Our target is a bacterial MmcQ/YjbR family DNA-binding protein.

Its sequence: MLGFLCSLEKVGSSKSLIHPTMPKKVDQLARVRKICFSLPEVTEVGAWGAPTFRIRSKMFAMYREDHHGDGRLGLWLKSTFDQQEALLEFDPIRFFKPAYVGPRGWIGLHLDKNSDEEVSFHVKEAYKLIAPRKLLEKFNI

The starting nanobody: QVQLVETGGGLVQPGGSLRLSCTASGFTGDFGIATWYRQAPGKQRELVAVILGIGDETNYTDSVRGRFTISRDNTKNMVYLQMNSLKPEDTAVYYCNVYNSNSWGQGTQVTVSS

Backbone model:
């Protein structure tokens, strides 16, 4: 019987063993960069004090904390109004309406509440909204 | 531009079943997130069901949970809504939305009446 479970658990992990040592801190920006740069022609540009991710100068993602004071790291993603409504109604624990761009139909992901697979999925959806159709076809995205 | 066509609506008695289909065209690849909405006369459009593109994760508004099932077939670019145990309050025009689209189809009328 193992008592090594760490109090830091990701969504979707079951029965993770923890060690008695301090758990490793997840480098959320490195995580986001790996996911975003897996897509063709993505560049990173600093803007508004935050890393932003773009394709052909169009922004689809911004790495940012929700500055309404909760201190949680978030990833703001291009979306649509209808998808924003569905995600917020579906799971307000994983999703939020970001400041400034939320009124324009963007969605926020709480990075500590979304698995790598979930973040990758939503990043890909945001990318598909702005990437040229021929580029999506070329890379079968 | 993504184009959406909803089909499968009709007149059905309470307790009956219908299967709605949504065909999406104007893009290639996976659908991503897909949703069904409905709008009854004099009411605002409301969310009915959502299916995420990862795994089979779905969610439903409370009034249809356990009666409706959303699904999709990426090989046919189709989204479905299986509607069982239909009630008069399910009467509405049903619309789908896919692939972060800002457009809507014409919808398909579902009427539940004896």

All structures and binding outcomes here are computed predictions, and none has been measured.

We begin with the swap N59D. In the binder's CDR2, N59 rests against the target's F90 and hydrogen-bonds to its backbone. For predicted binding, N59D is very harmful. No reliable pose emerges, perhaps because aspartate cannot donate a hydrogen bond as asparagine can. The starting nanobody remains the template, our best design so far.

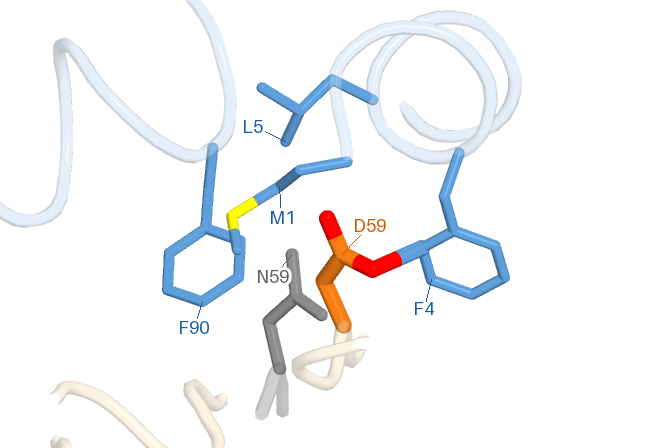
N59D, with the old side chain in gray, the new one in orange, and target residues M1, F4, L5 and F90 in blue. These views use one predicted model apiece and draw its polar contacts as dashes; some don't hold up in repeat predictions, and the text doesn't count them.

Next is N100F in CDR3, where the asparagine touches the target's T80, Q83 and L129. With this swap, predicted binding appears essentially unaffected. The ring lies against the target's K128 and L129, apparently an even trade, and we keep the template.

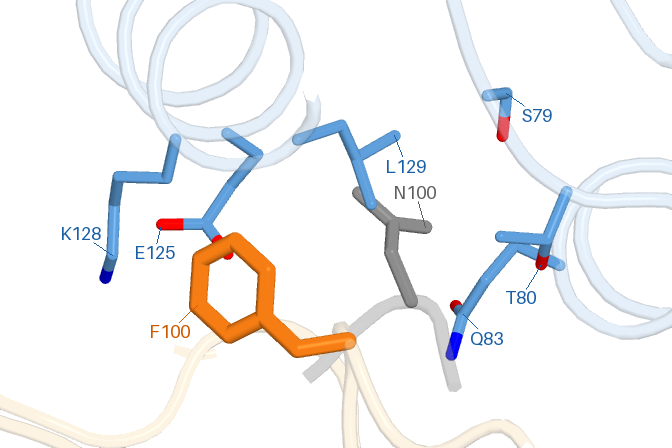
N100F, with target residues including T80, Q83, K128 and L129.

Now take V50I, at a CDR2 valine that leans on the target's F90. Here the swap raises predicted binding. Isoleucine keeps that contact and reaches the target's A86, so its extra carbon probably fills the hydrophobic patch better. Contacts shift elsewhere too, with binder T28 gaining a hydrogen bond and D30 losing one. V50I joins the template.

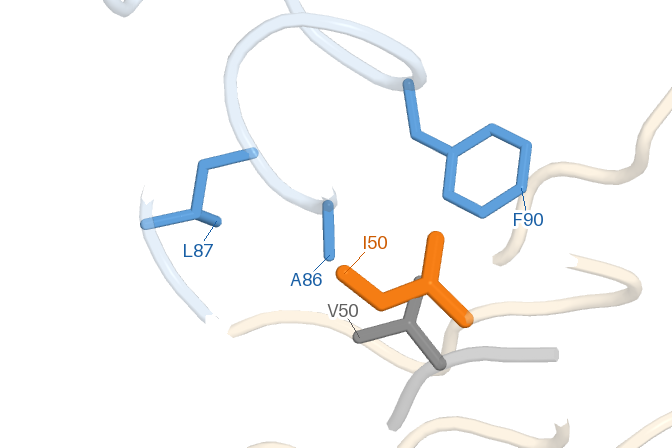
V50I beside the target's A86, L87 and F90.

D30P replaces a CDR1 aspartate that now has no stable target contact. For predicted binding, it is inconsequential. Proline finds no partner either, which may explain the tolerance, although hydrogen bonds are lost elsewhere. We keep D30.

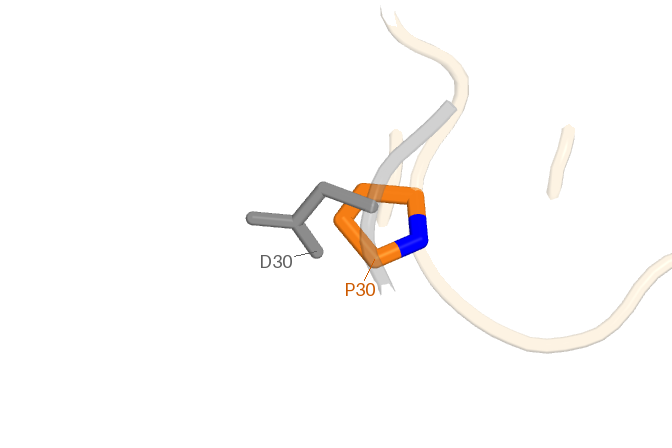
D30P, with no target residue near enough to draw.

I33V shortens a CDR1 side chain that sits against the target's F121. In its presence, modelled binding appears diminished. Valine still reaches that ring, but binder N100 loses the target's S79 and T80, so the cost may be indirect. I33 stays.

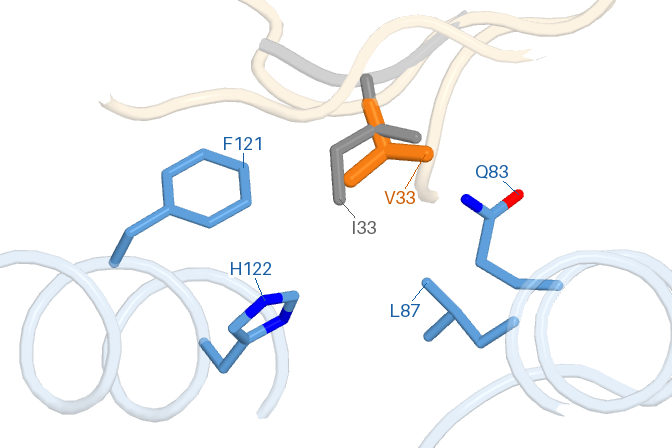
I33V among the target's Q83, L87, F121 and H122.

Next door, G32L replaces a glycine that just grazes the target's F121. Here the swap lowers predicted binding. Leucine makes no lasting contact, and binder N100 loses the target's T80. The added bulk may disturb the loop for nothing in return, and we keep glycine.

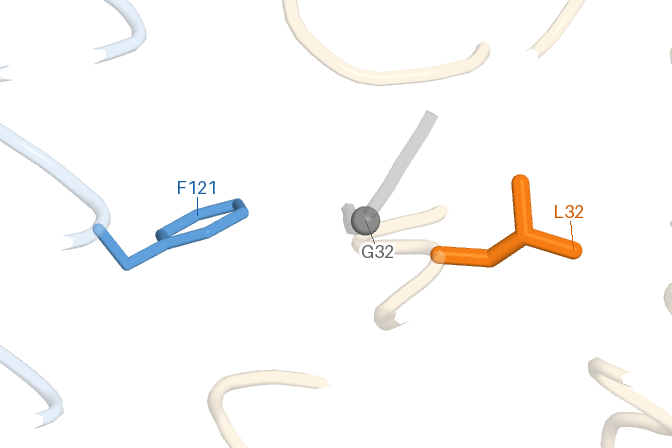
G32L near the target's F121.

I50F puts a ring where isoleucine meets the target's A86 and F90. For computed binding, this is harmful. Phenylalanine touches the target's L87 and F90 but gives up A86, suggesting that shape matters as well as hydrophobicity. The template stands.

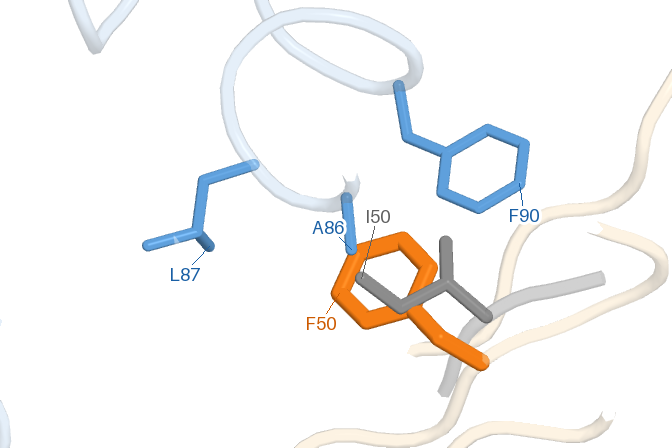
I50F beside the target's A86, L87 and F90.

I33L moves the branch in the side chain touching the target's F121. With it, predicted binding appears weaker. Leucine meets the target's Q83 instead, and binder T28 and N100 lose hydrogen bonds. Isoleucine's shape seems to suit this spot, and it stays.

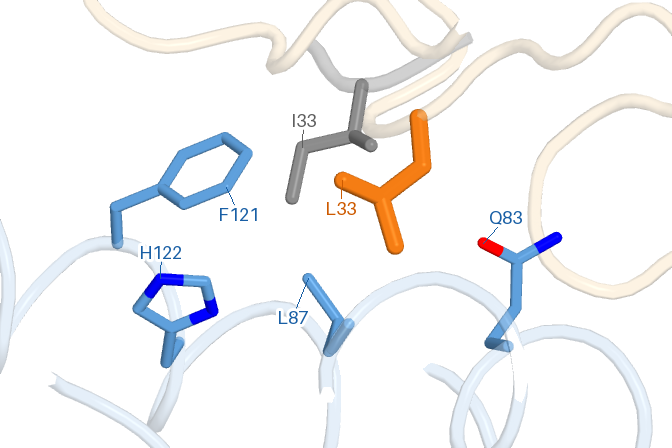
I33L among the target's Q83, L87, F121 and H122.

The next design combines G29D, L52D, I54S and Y99S. Binder G29 brushes the target's I141, and L52 its L87, D91 and R94. Binder I54 lies against the target's E117 and F121, and Y99 against its Q83, F121 and E125. Here the swaps sharply lower predicted binding, leaving no trustworthy pose. Stripping hydrophobic side chains and adding negative charge near an acidic surface could be responsible, but we cannot single out one swap. None is kept.

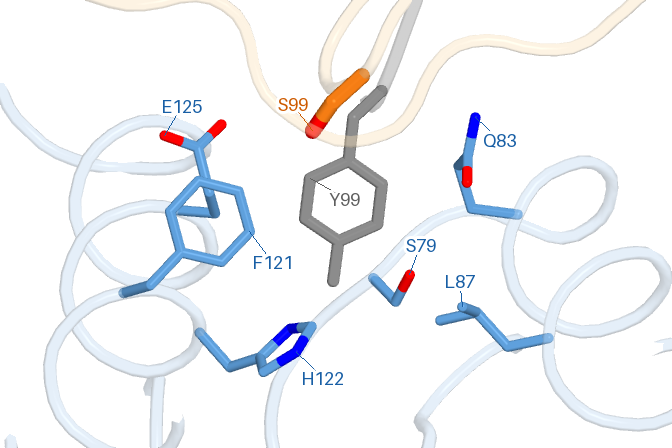
Y99S in the combined design, overlaid on the template's pose, with target residues including Q83, F121 and E125.

Now consider Y99S alone, removing the CDR3 ring from the target's Q83, F121 and E125. For predicted binding, it is highly beneficial. Serine hydrogen-bonds to the target's E125. Meanwhile binder T28, D30 and L52 gain contacts with the target's E137, K128 and F121, respectively, though binder N100 loses some. A small polar residue probably lets the loops settle better, and the previous loss likely involves the other swaps. Y99S enters the template.

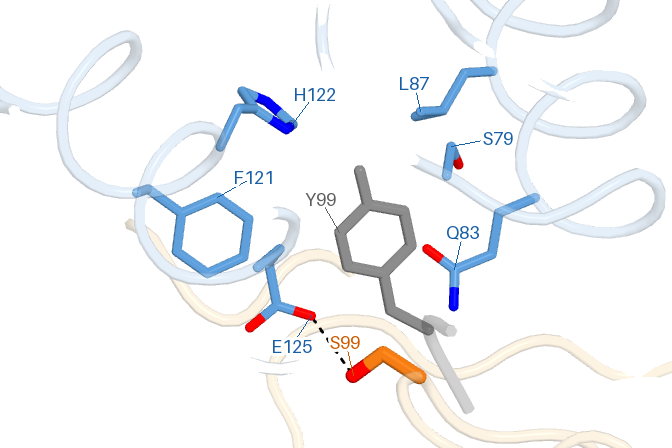
Y99S alone, with target residues including Q83, F121 and E125.

G29I changes a CDR1 glycine that skims the target's terminal N140 and I141. In its presence, predicted binding appears greatly diminished. Isoleucine finds no stable partner, and the contacts just gained by binder T28, D30 and L52 disappear. This branched side chain may displace the loop, and we leave it out.

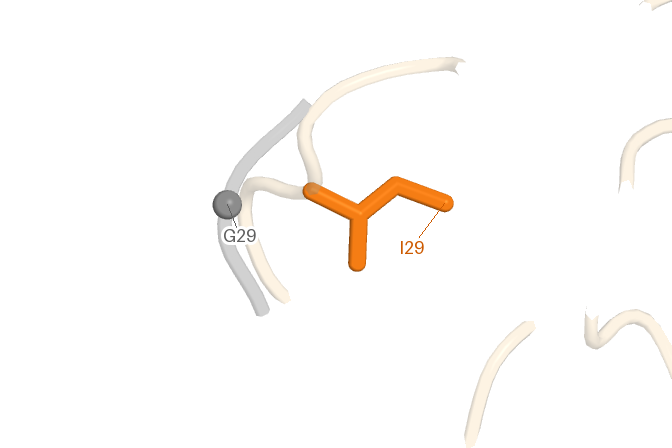
G29I, with the old binder overlaid on the new pose and no target residue close enough to show.

I33Q puts an amide where isoleucine touches the target's Q83 and F121. Here the swap lowers expected binding steeply. Glutamine only grazes its target neighbours, and binder L52 loses the target's F121. A flexible polar chain seems a poor substitute beside that ring, so we retain I33.

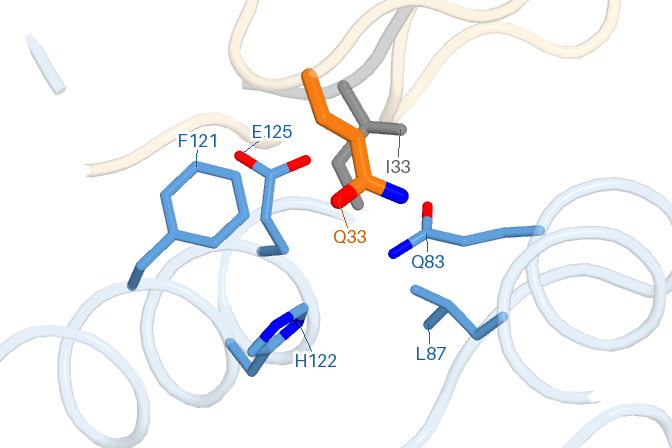
I33Q among the target's Q83, L87, F121, H122 and E125.

Another design combines G29K, G53S, E57R and N100G. Binder G29 lightly touches the target's N140 and I141, and G53 its F121, while binder N100 rests on its K128. Binder E57 forms a salt bridge with the target's R94 but sits near its acidic D91 and E118. For predicted binding, the combination is beneficial, and it becomes the template.

The new R57 forms a salt bridge with the target's E118, though it now faces a like charge in R94. Binder K29 settles against the target's N140 and I141, D30 gains a salt bridge to its K128, and binder S53 and G100 make only glancing contact. Better charge pairing is plausible, but no swap is isolated.

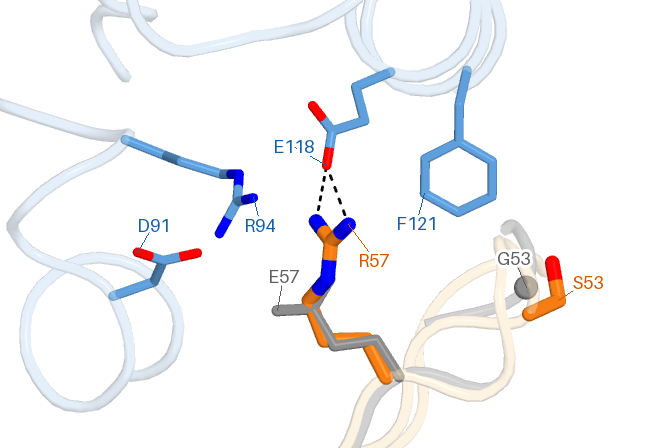
E57R and G53S with the target's D91, R94, E118 and F121.

Now come T28A, D30V, I50L and I54K together. Binder T28 touches the target's R133, L136 and E137 and hydrogen-bonds to its I141 backbone, while D30 pairs with its K128. Binder I50 covers the target's A86 and F90, and I54 its E117, E118 and F121. With these swaps, predicted binding appears far weaker, and no dependable pose remains. Disturbing several anchors at once is the likely cause. We keep the template.

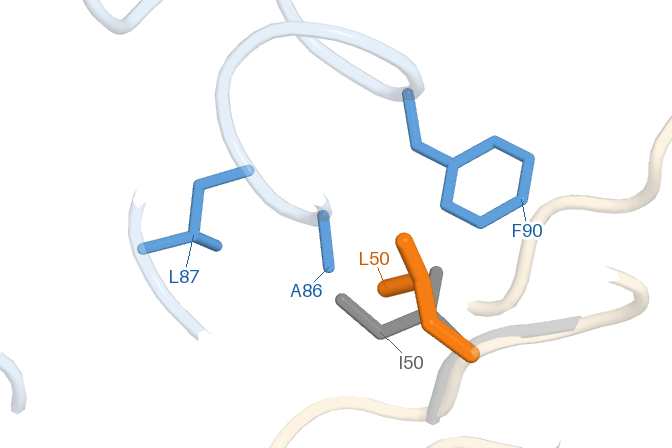
I50L, overlaid on the template's pose, with the target's A86, L87 and F90.

F27D replaces a CDR1 ring that scarcely reaches the target's R133. Here the swap keeps predicted binding about steady. Aspartate forms a salt bridge with that arginine, but binder G26 and T28 lose their hold on it, which may cancel the gain. F27 stays.

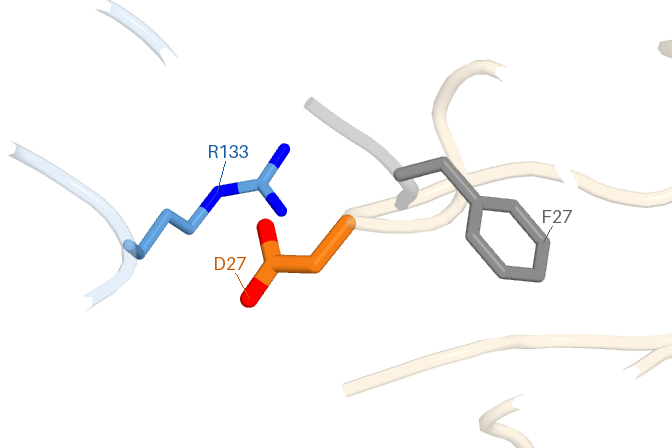
F27D beside the target's R133.

Then we have G26A, L52Y, S53T and G100L. The backbone of binder G26 hydrogen-bonds to the target's R133, and L52 rests on its F121. Binder S53 and G100 brush the target's F121 and L129, respectively. For predicted binding, this set is very harmful. The new Y52 meets the target's L87 and hydrogen-bonds to its D91, and L100 reaches its E125, K128 and L129. However, binder A26 and T53 have no stable contacts, and T28 loses its packing. The larger side chains may pry CDR1 away, though their separate effects are unknown. None is kept.

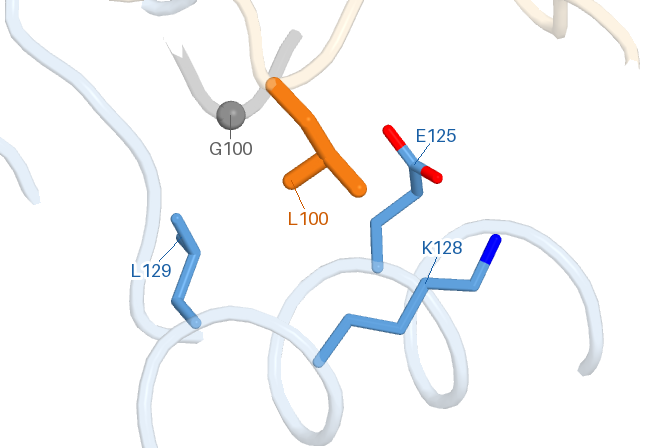
G100L with the target's E125, K128 and L129.

The best design overall therefore carries G29K, V50I, G53S, E57R, Y99S and N100G. It has a confidently modelled interface and is predicted to bind far better than the start.

Its sequence: QVQLVETGGGLVQPGGSLRLSCTASGFTKDFGIATWYRQAPGKQRELVAIILSIGDRTNYTDSVRGRFTISRDNTKNMVYLQMNSLKPEDTAVYYCNVSGSNSWGQGTQVTVSS

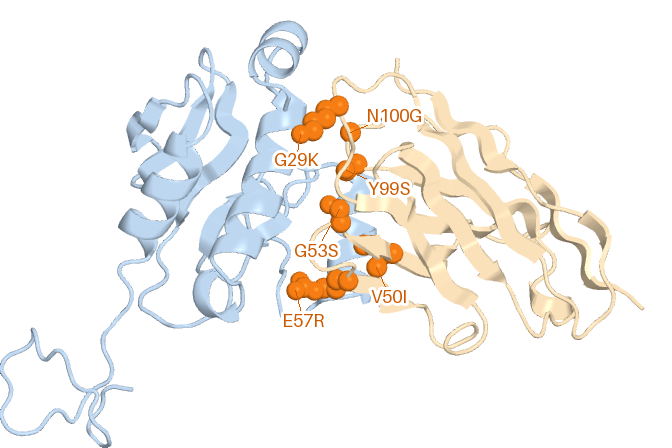
The final complex, with the target pale blue, the binder pale orange, and side chains changed from the start as orange spheres.

So what does this target want? The predictions favor medium-sized hydrophobic side chains around its F90 and F121, supplied by binder I33, L47, I50, L52 and I54. Isoleucine is the best residue tried at both 33 and 50. They also favor asparagine at binder position 59, bonding to the target's F90 backbone, and a small serine at 99, bonding to its E125. Binder Y37, N97 and W104 hold the target's D82, though they remain untested.

In CDR1, the favored arrangement keeps G26, T28 and D30 against the target's C-terminal stretch, from K128 to I141. Binder K29, S53, R57 and G100 are supported only as a group. The predictions argue against aspartate at binder position 59, glutamine at 33, phenylalanine at 50, isoleucine at 29 and leucine at 32, and they give little reward to a new salt bridge that displaces existing contacts.